The target is a transcriptional regulator from Caldisphaera.

Target sequence: MSTIIKDILVYFEEQGPMSPGDVAQKLNVPRYKVLATIQCLSELGFLESLYSRGSYKIYQISLLGKNALERLKSEESLRDILEESLMNENLLKNNEKGKAEA

Starting nanobody, numbered sequentially along the chain: EVQLLESGGGLVQPGGSLRLSCAASGRSISDLYLAWFRQAPGKERELVSEIERDGSTDYADSVKGRFTISRDNSKNTLYLQMNSLKPEDTAVYYCNALELSRNSVTEYWGQGTLVTVSS

Computed backbone of the complex, before any changes:
């Protein structure tokens, strides 16, 4: 059974950069839930922002996010992956968006 | 290359209405992420409203209920209907478009159209 977090990461990996609205439309999930989830994934370093002006935002999957997705595909526990990420906040800070991305 | 051209600005009395247009060329607006921004004298440019590719919209709190963003894909044009205008809505209004590529975002701006709300 797939989780919404895995589905979001799969979609980003397949489609490339997207807005929260693109994700909500694809997954048929209310936009506020998708926005909250994407914000969480971004804070954990699994997604990174390519553009942000208030609510006008574009994201893409990060290297950490690709790693998390491969672990989820290998049946690792979502809980374990999230708890490891929360325990390693310094790694998350190092993975934050750096600057003008091509 | 995307080009954006705003029109419809002008002088209007408080409580009045205006409709701004932004004609796009170079790409179909159905492929773009679209927004209106504004910049009042001495202030930073701020997001007014945005419209997602699926047609869903969002608004700054200061304009919610008074402004309506919309688009007409057949005319390749973005609109901002502004009702119940107030002096604090006075600003240059800018059309904004984002074009996504595999790993990047390209941002386009129009030249702006001035809206003055004064009695």
């Amino acid at each position: 059974m797939s989780t919404i977090i895995k589905d979001i990461l799969v979609y980003f990996e397949e489609q490339g950069p997207m807005s929260p609205g693109d994700v909500a439309q694809k997954l048929n999930v209310p936009r506020y839930k998708v926005l909250a989830t994407i914000q969480c994934l971004s804070e954990l370093g699994f997604l990174e922002s390519l553009y942000s002006r208030g609510s006008y935002k574009i994201y893409q999957i990060s290297l950490l996010g690709k790693n998390a997705l491969e672990r989820l595909k290998s049946e690792e526990s979502l809980r374990d992956i999230l708890e490891e990420s929360l325990m390693n906040e310094n790694l998350l800070k190092n993975n934050e968006k750096g600057k003008a991305e091509a | 290359e995307v080009q954006l051209l705003e029109s419809g600005g002008g002088l209007v009395q408080p409580g009045g209405s205006l409709r701004l247009s932004c004609a796009a060329s170079g790409r179909s607006i159905s492929d773009l992420y679209l927004a209106w921004f504004r910049q009042a004298p001495g202030k930073e440019r701020e997001l007014v409203s945005e419209i997602e590719r699926d047609g869903s919209t969002d608004y700054a709190d200061s304009v919610k209920g008074r402004f309506t963003i919309s688009r007409d894909n057949s005319k390749n044009t973005l609109y901002l209907q502004m009702n119940s205008l107030k002096p604090e809505d006075t600003a240059v209004y800018y059309c904004n478009a984002l074009e996504l590529s595999r790993n990047s975002v390209t941002e386009y701006w129009g030249q702006g159209t001035l809206v003055t709300v004064s009695s």

All structures and outcomes here are computed rather than measured, with each effect judged by comparing predicted interfaces.

The first trial, Y33D/N103F, is predicted to impair binding, so the starting sequence remains the working design. The nanobody's Y33, in CDR1, rests against target residues S19, D22, Y56 and I58 and hydrogen bonds to D22, while N103 in CDR3 only grazes the target. The variant cannot be placed reliably, so its contacts are unknown. Aspartate would remove the ring and put a negative charge near the target's D22, a plausible source of trouble.

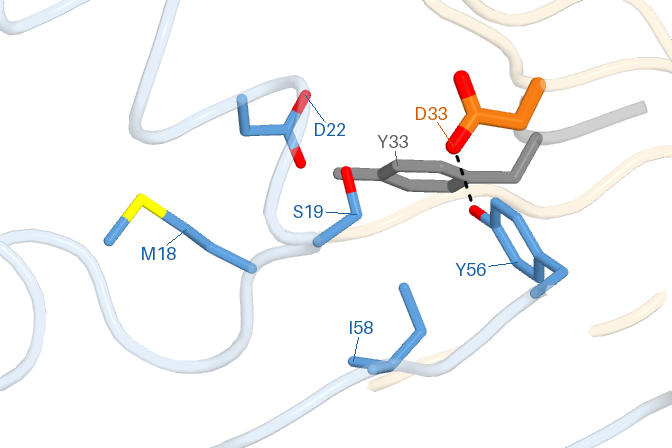
Y33D near target residues S19, D22, Y56 and I58, with the old side chain in gray, the new one in orange and the target's residues in blue. Throughout, dashed lines are the polar contacts of just the one model drawn; the text counts only contacts that most of the models share.

N96A/S101T/S104T, all in CDR3, is much less likely to bind, by the model, and is dropped. The two serines only brush the target's P17, but N96 both lies against the target's Y56 and hydrogen bonds to it. Alanine has no side-chain group to make that bond. This is the likeliest cost, though the variant's placement is too uncertain to check.

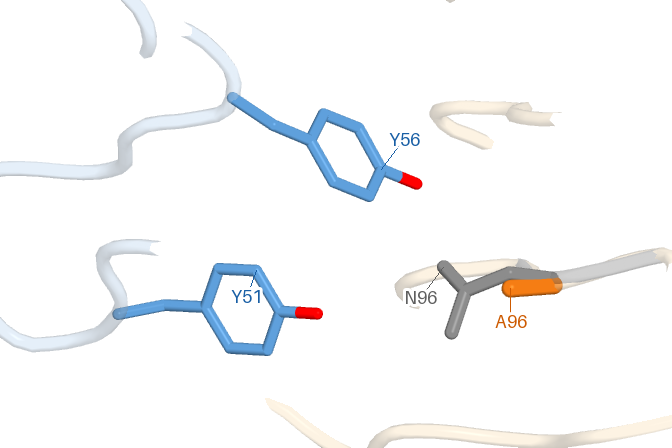
N96A, laid onto the earlier design's pose, with target residues Y51 and Y56.

With Y33D/S101L, predicted affinity decreases, and the working design stays as it is. Again no dependable complex emerges. The aspartate has now come with two different mutations at the fringe of the interface, with similar results. That strengthens the suspicion that a short acid suits position 33 poorly, without isolating it.

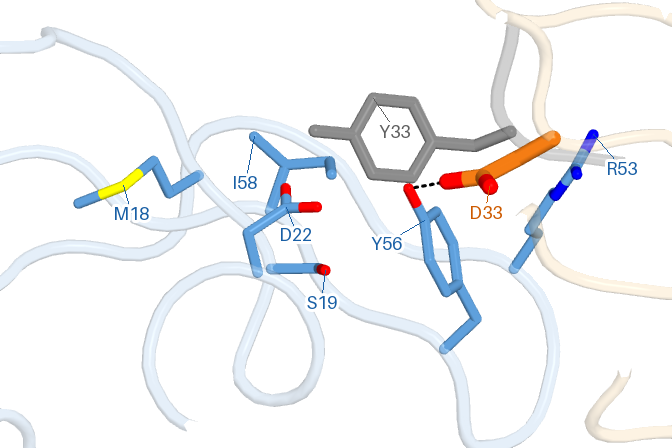
Y33D with target residues S19, D22, Y56 and I58.

D58L/N103H/E107I is predicted to be strongly deleterious and is not kept. The nanobody's D58, in CDR2, hydrogen bonds to the target's S55. Its E107, in CDR3, hydrogen bonds to the target's Y51 and forms a salt bridge with the target's R53. Leucine and isoleucine can do none of this, which may be why the model finds no convincing way to dock the variant.

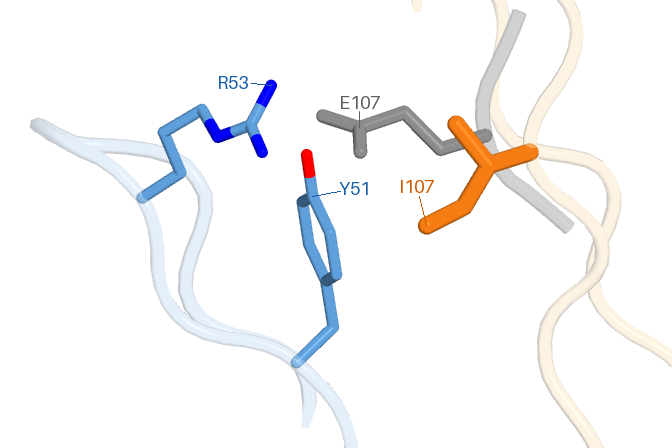
E107I beside target residues Y51 and R53.

The modelled interaction gets much weaker with E52K/S56T/N103D, which is also set aside. In CDR2, E52 hydrogen bonds to the target's S19, and S56 to the target's R31. Since E52 lies near the acidic D22 of the target, reversing its charge might look helpful. But the basic R31 is nearby too and could repel a lysine. With no trustworthy structure for the variant, this remains an inference.

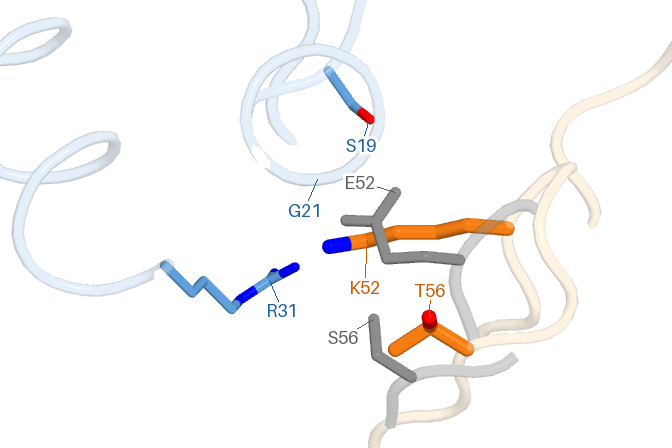
E52K and S56T near target residues S19, G21 and R31.

A35M/L100I/E107Q is predicted to impair binding severely and is discarded. The small A35 in CDR1 sits directly against the target's Y56, where methionine may not have room. Glutamine at 107 can still hydrogen bond but lacks the charge to pair with the target's R53, and isoleucine reshapes the side chain touching the target's P17 and I58. The predicted arrangement is too doubtful to tell these effects apart.

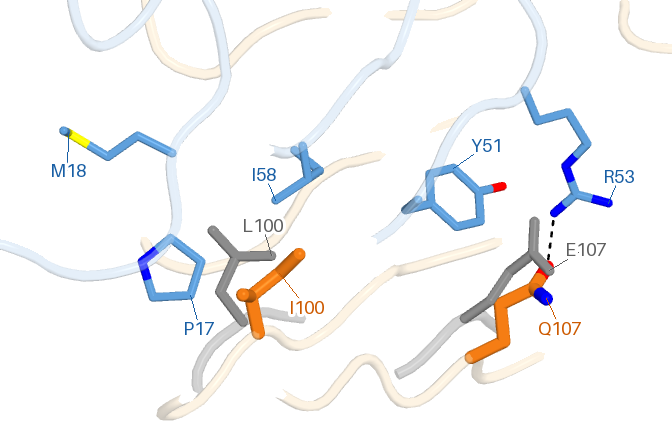
L100I and E107Q with target residues P17, Y51, R53 and I58.

L34Q/L100I is predicted to be neutral, so the working design is unchanged. Isoleucine at 100 meets the target's P17 and I58 just as leucine does, and position 34 in CDR1 hardly reaches the target's Y56 with either side chain. One hydrophobic residue appears to stand in for the other, suggesting that A35M or E107Q mattered more in the previous trial.

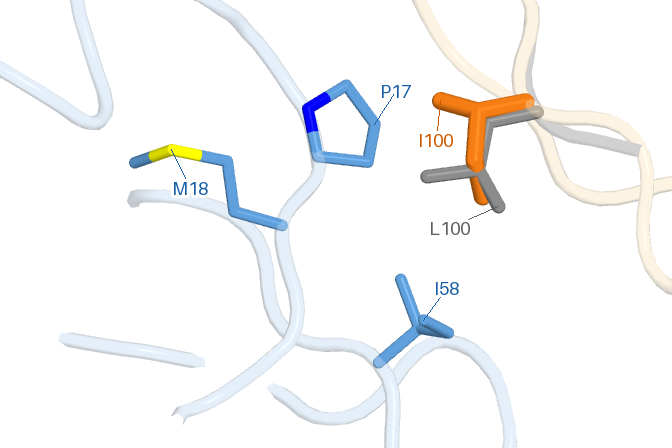
L100I beside target residues P17, M18 and I58.

Predicted affinity falls with Y33R/D54N, and neither mutation is kept. Arginine at 33 still lies against the target's Y56 and I58 and hydrogen bonds to S19, but it does not pair with D22. Asparagine at 54 gains a hydrogen bond to the target's Q25, and the nanobody's W109 comes against the target's R53. However, the nanobody's own R53 loses its salt bridge with D22, and its E50 loses a hydrogen bond to the target's S55. A second arginine may disturb an existing charge pair more than it adds.

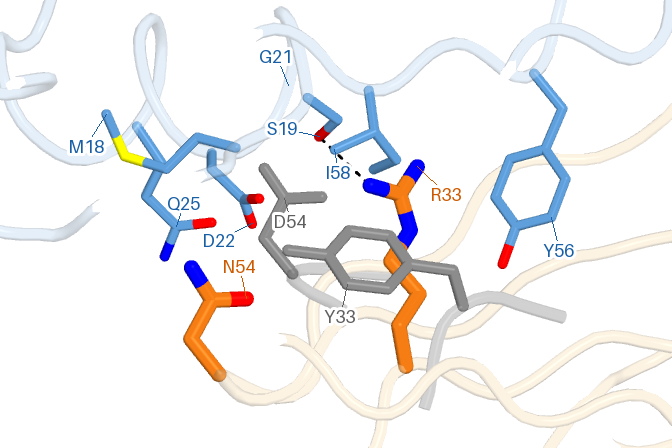
Y33R and D54N with target residues S19, D22, Q25, Y56 and I58.

L98H/R102Y makes the nanobody far less likely to bind, by the model, and goes no further. In CDR3, L98 nestles among the target's Y51, Y56 and I58, whereas R102 only skims P17. A polar, rigid histidine is probably a poor match for that hydrophobic cluster, although the variant yields no reliable structure to confirm it.

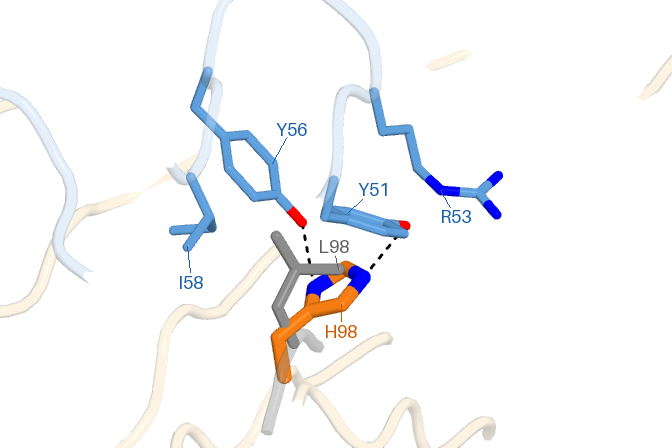
L98H among target residues Y51, Y56 and I58.

For Y33D/N96Y, the modelled interaction becomes much weaker, and the working design stands. Both positions normally touch the target's Y56. Besides bringing an acid toward the target's D22, the pair replaces a compact, hydrogen-bonding asparagine with a large ring that could crowd Y56. The model cannot settle on a binding mode.

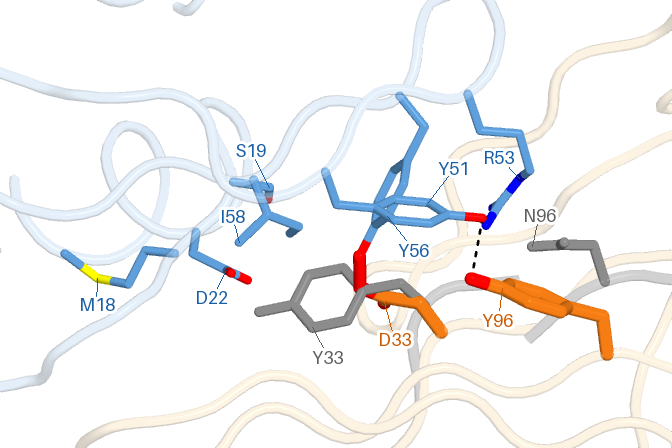
Y33D and N96Y with target residues D22, Y51, Y56 and I58.

S56W/R102K is predicted to improve binding and becomes the working design. Tryptophan at 56 trades the serine's hydrogen bond to the target's R31 for contact with its broad ring. Aromatic rings pair well with arginine, offering both surface area and attraction to the positive charge. Lysine at 102 remains as peripheral to the target's P17 as arginine was, so tryptophan is the likelier contributor, though the two are not tested apart.

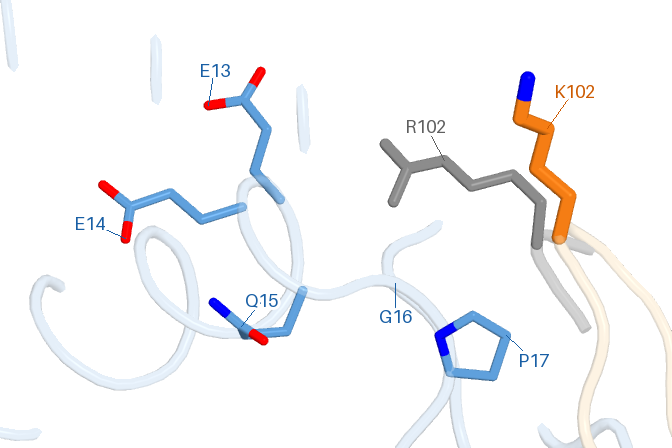
R102K near target residues E14, Q15 and P17.

E52Q/W56I/N103S is predicted to be deleterious and is not carried forward. Glutamine at 52 hydrogen bonds to the target's R31 instead of S19, and isoleucine at 56 still touches R31. Elsewhere, the nanobody's Y33 gains a hydrogen bond to the backbone of S19, while its framework residue F37 loses contact with the target's Y56. Position 103 stays marginal. Removing both a negative charge and an aromatic ring probably leaves R31 with poorer partners.

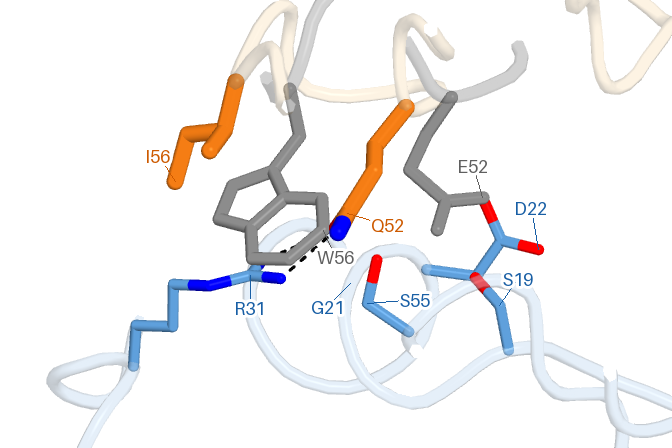
E52Q and W56I with target residues S19, R31 and S55.

Predicted affinity increases with E50T/D54A/S104G, and all three join the working design. In CDR2, threonine at 50 gives up a hydrogen bond to the target's S55 but stays against Y56, and alanine at 54 keeps the contact with the target's Q25. Glycine at 104 remains at the margin, near the target's L50. These contacts do not explain the gain. Possibly, shedding two acids lowers the cost of burying this surface away from water.

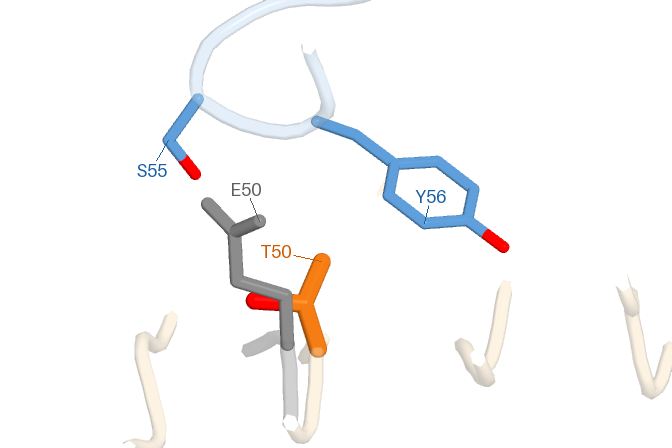
E50T beside target residues S55 and Y56.

L34G/E52R is predicted to impair binding greatly and is rejected. In the working design, E52 now has a salt bridge with the target's R31 as well as its hydrogen bond to S19. Arginine loses both, instead leaning on S19 and hydrogen bonding to the backbone of the target's S55. As with lysine earlier, a positive charge seems unwelcome near R31. Glycine at 34 changes little at the interface but could loosen the nanobody's fold.

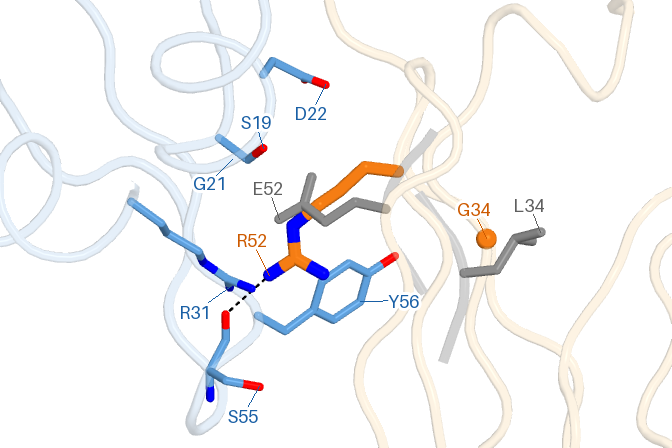
E52R and L34G with target residues S19, R31, S55 and Y56.

With L98M/L100G the modelled interaction gets weaker, so both leucines stay. Methionine at 98 keeps the contacts with the target's Y51, Y56 and I58, and the nanobody's Y33 comes against Y56. Glycine at 100, however, has no side chain to cover the target's P17 and I58 and makes no lasting contact. Since isoleucine was tolerated there, the loss of hydrophobic bulk is a reasonable explanation.

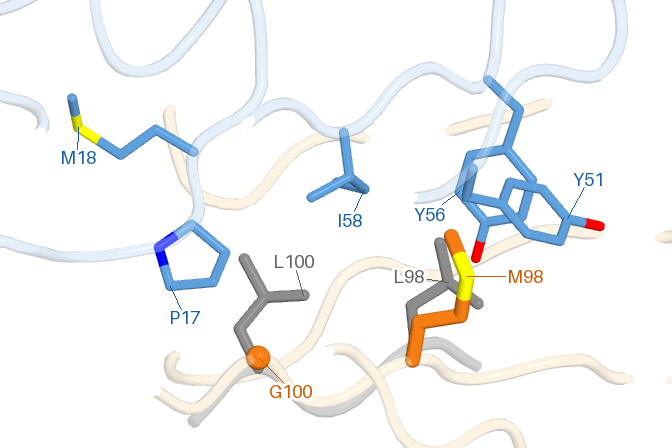
L98M and L100G with target residues P17, Y51, Y56 and I58.

L98V/V105W/E107W is far less likely to bind, by the model, and the working design is retained. Valine shortens the side chain that reaches into the target's Y51, Y56 and I58. Tryptophan at 105 adds considerable bulk beside the target's L50 and I58, and at 107 it removes the acid that engages the target's Y51 and R53. Any of these could spoil the fit of CDR3, and no credible complex is predicted.

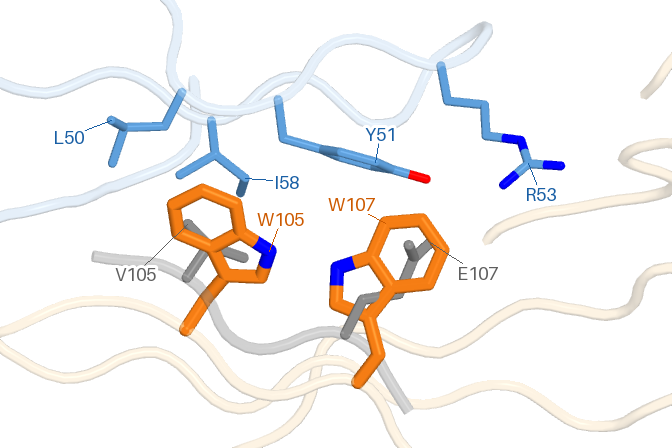
V105W and E107W with target residues L50, Y51, R53 and I58.

Y33L/L34M is predicted to be beneficial and is adopted into the working design. Leucine at 33 keeps the backbone hydrogen bond to the target's Y56 and the contact with I58, but no longer reaches S19 or D22. Methionine at 34 is barely involved. The nanobody's W56 gains contact with the target's S55, while L100 slips off the target's P17. The gain is not obvious from these contacts, but the tyrosine's hydrogen bond to D22 appears dispensable. Position 33 may simply favor an uncharged, hydrophobic residue.

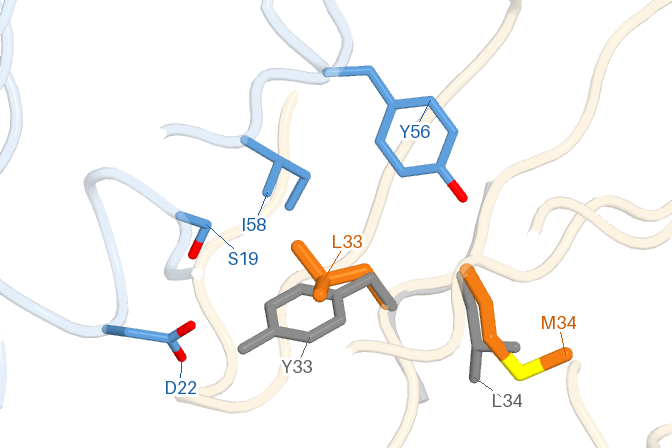
Y33L and L34M with target residues S19, D22, Y56 and I58.

Predicted affinity drops sharply with A35K/N96D/L98I, and the variant is left behind. Lysine at 35 touches the target's Y56 and hydrogen bonds to Y51, and isoleucine at 98 retains leucine's partners. But aspartate at 96 loses its hold on Y56, the framework's F37 and L47 come away from that ring, and the nanobody's W56 leaves the target's S55. The nanobody's R45 also ends up near the target's like-charged R53. New contacts from L33 to Y56 and L100 to P17 apparently cannot offset the disruption around the tyrosine.

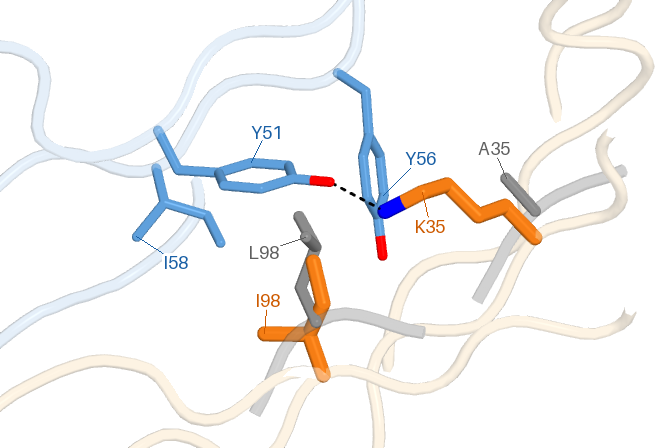
L98I and A35K with target residues Y51, Y56 and I58.

The best design overall carries Y33L/L34M/E50T/D54A/S56W/R102K/S104G. It is predicted to bind far better than the starting nanobody, and the model is confident in its interface.

Final sequence: EVQLLESGGGLVQPGGSLRLSCAASGRSISDLLMAWFRQAPGKERELVSTIERAGWTDYADSVKGRFTISRDNSKNTLYLQMNSLKPEDTAVYYCNALELSKNGVTEYWGQGTLVTVSS

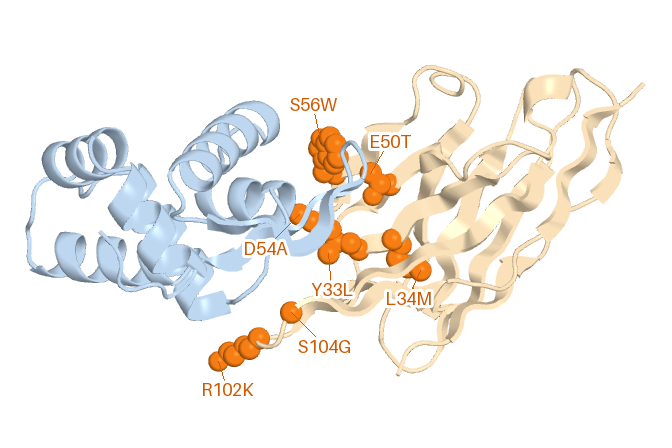
The whole final complex, with the target in pale blue, the nanobody in pale orange and side chains that differ from the start as orange spheres.

The predictions favor a binder that closely surrounds the target's Y56 and covers the neighboring Y51 and I58. Here that means a small residue at 35, a hydrogen-bonding asparagine at 96, threonine at 50, the framework's F37 and L47, and aliphatic side chains at 33, 98, 100 and 105, the last resting on the target's L50. Around this core, they favor glutamate at 52 and tryptophan at 56 for the target's R31, arginine at 53 for its D22, aspartate at 58 for its S55, and glutamate at 107 for its Y51.

The predictions disfavor variants with a charge at 33, a positive residue at 52, a long side chain at 35, histidine at 98 or glycine at 100, along with every replacement tried at 96 and 107. Because the mutations came in groups, these preferences are inferences, but together they point to a snug, mostly hydrophobic center with well-matched charges at its rim.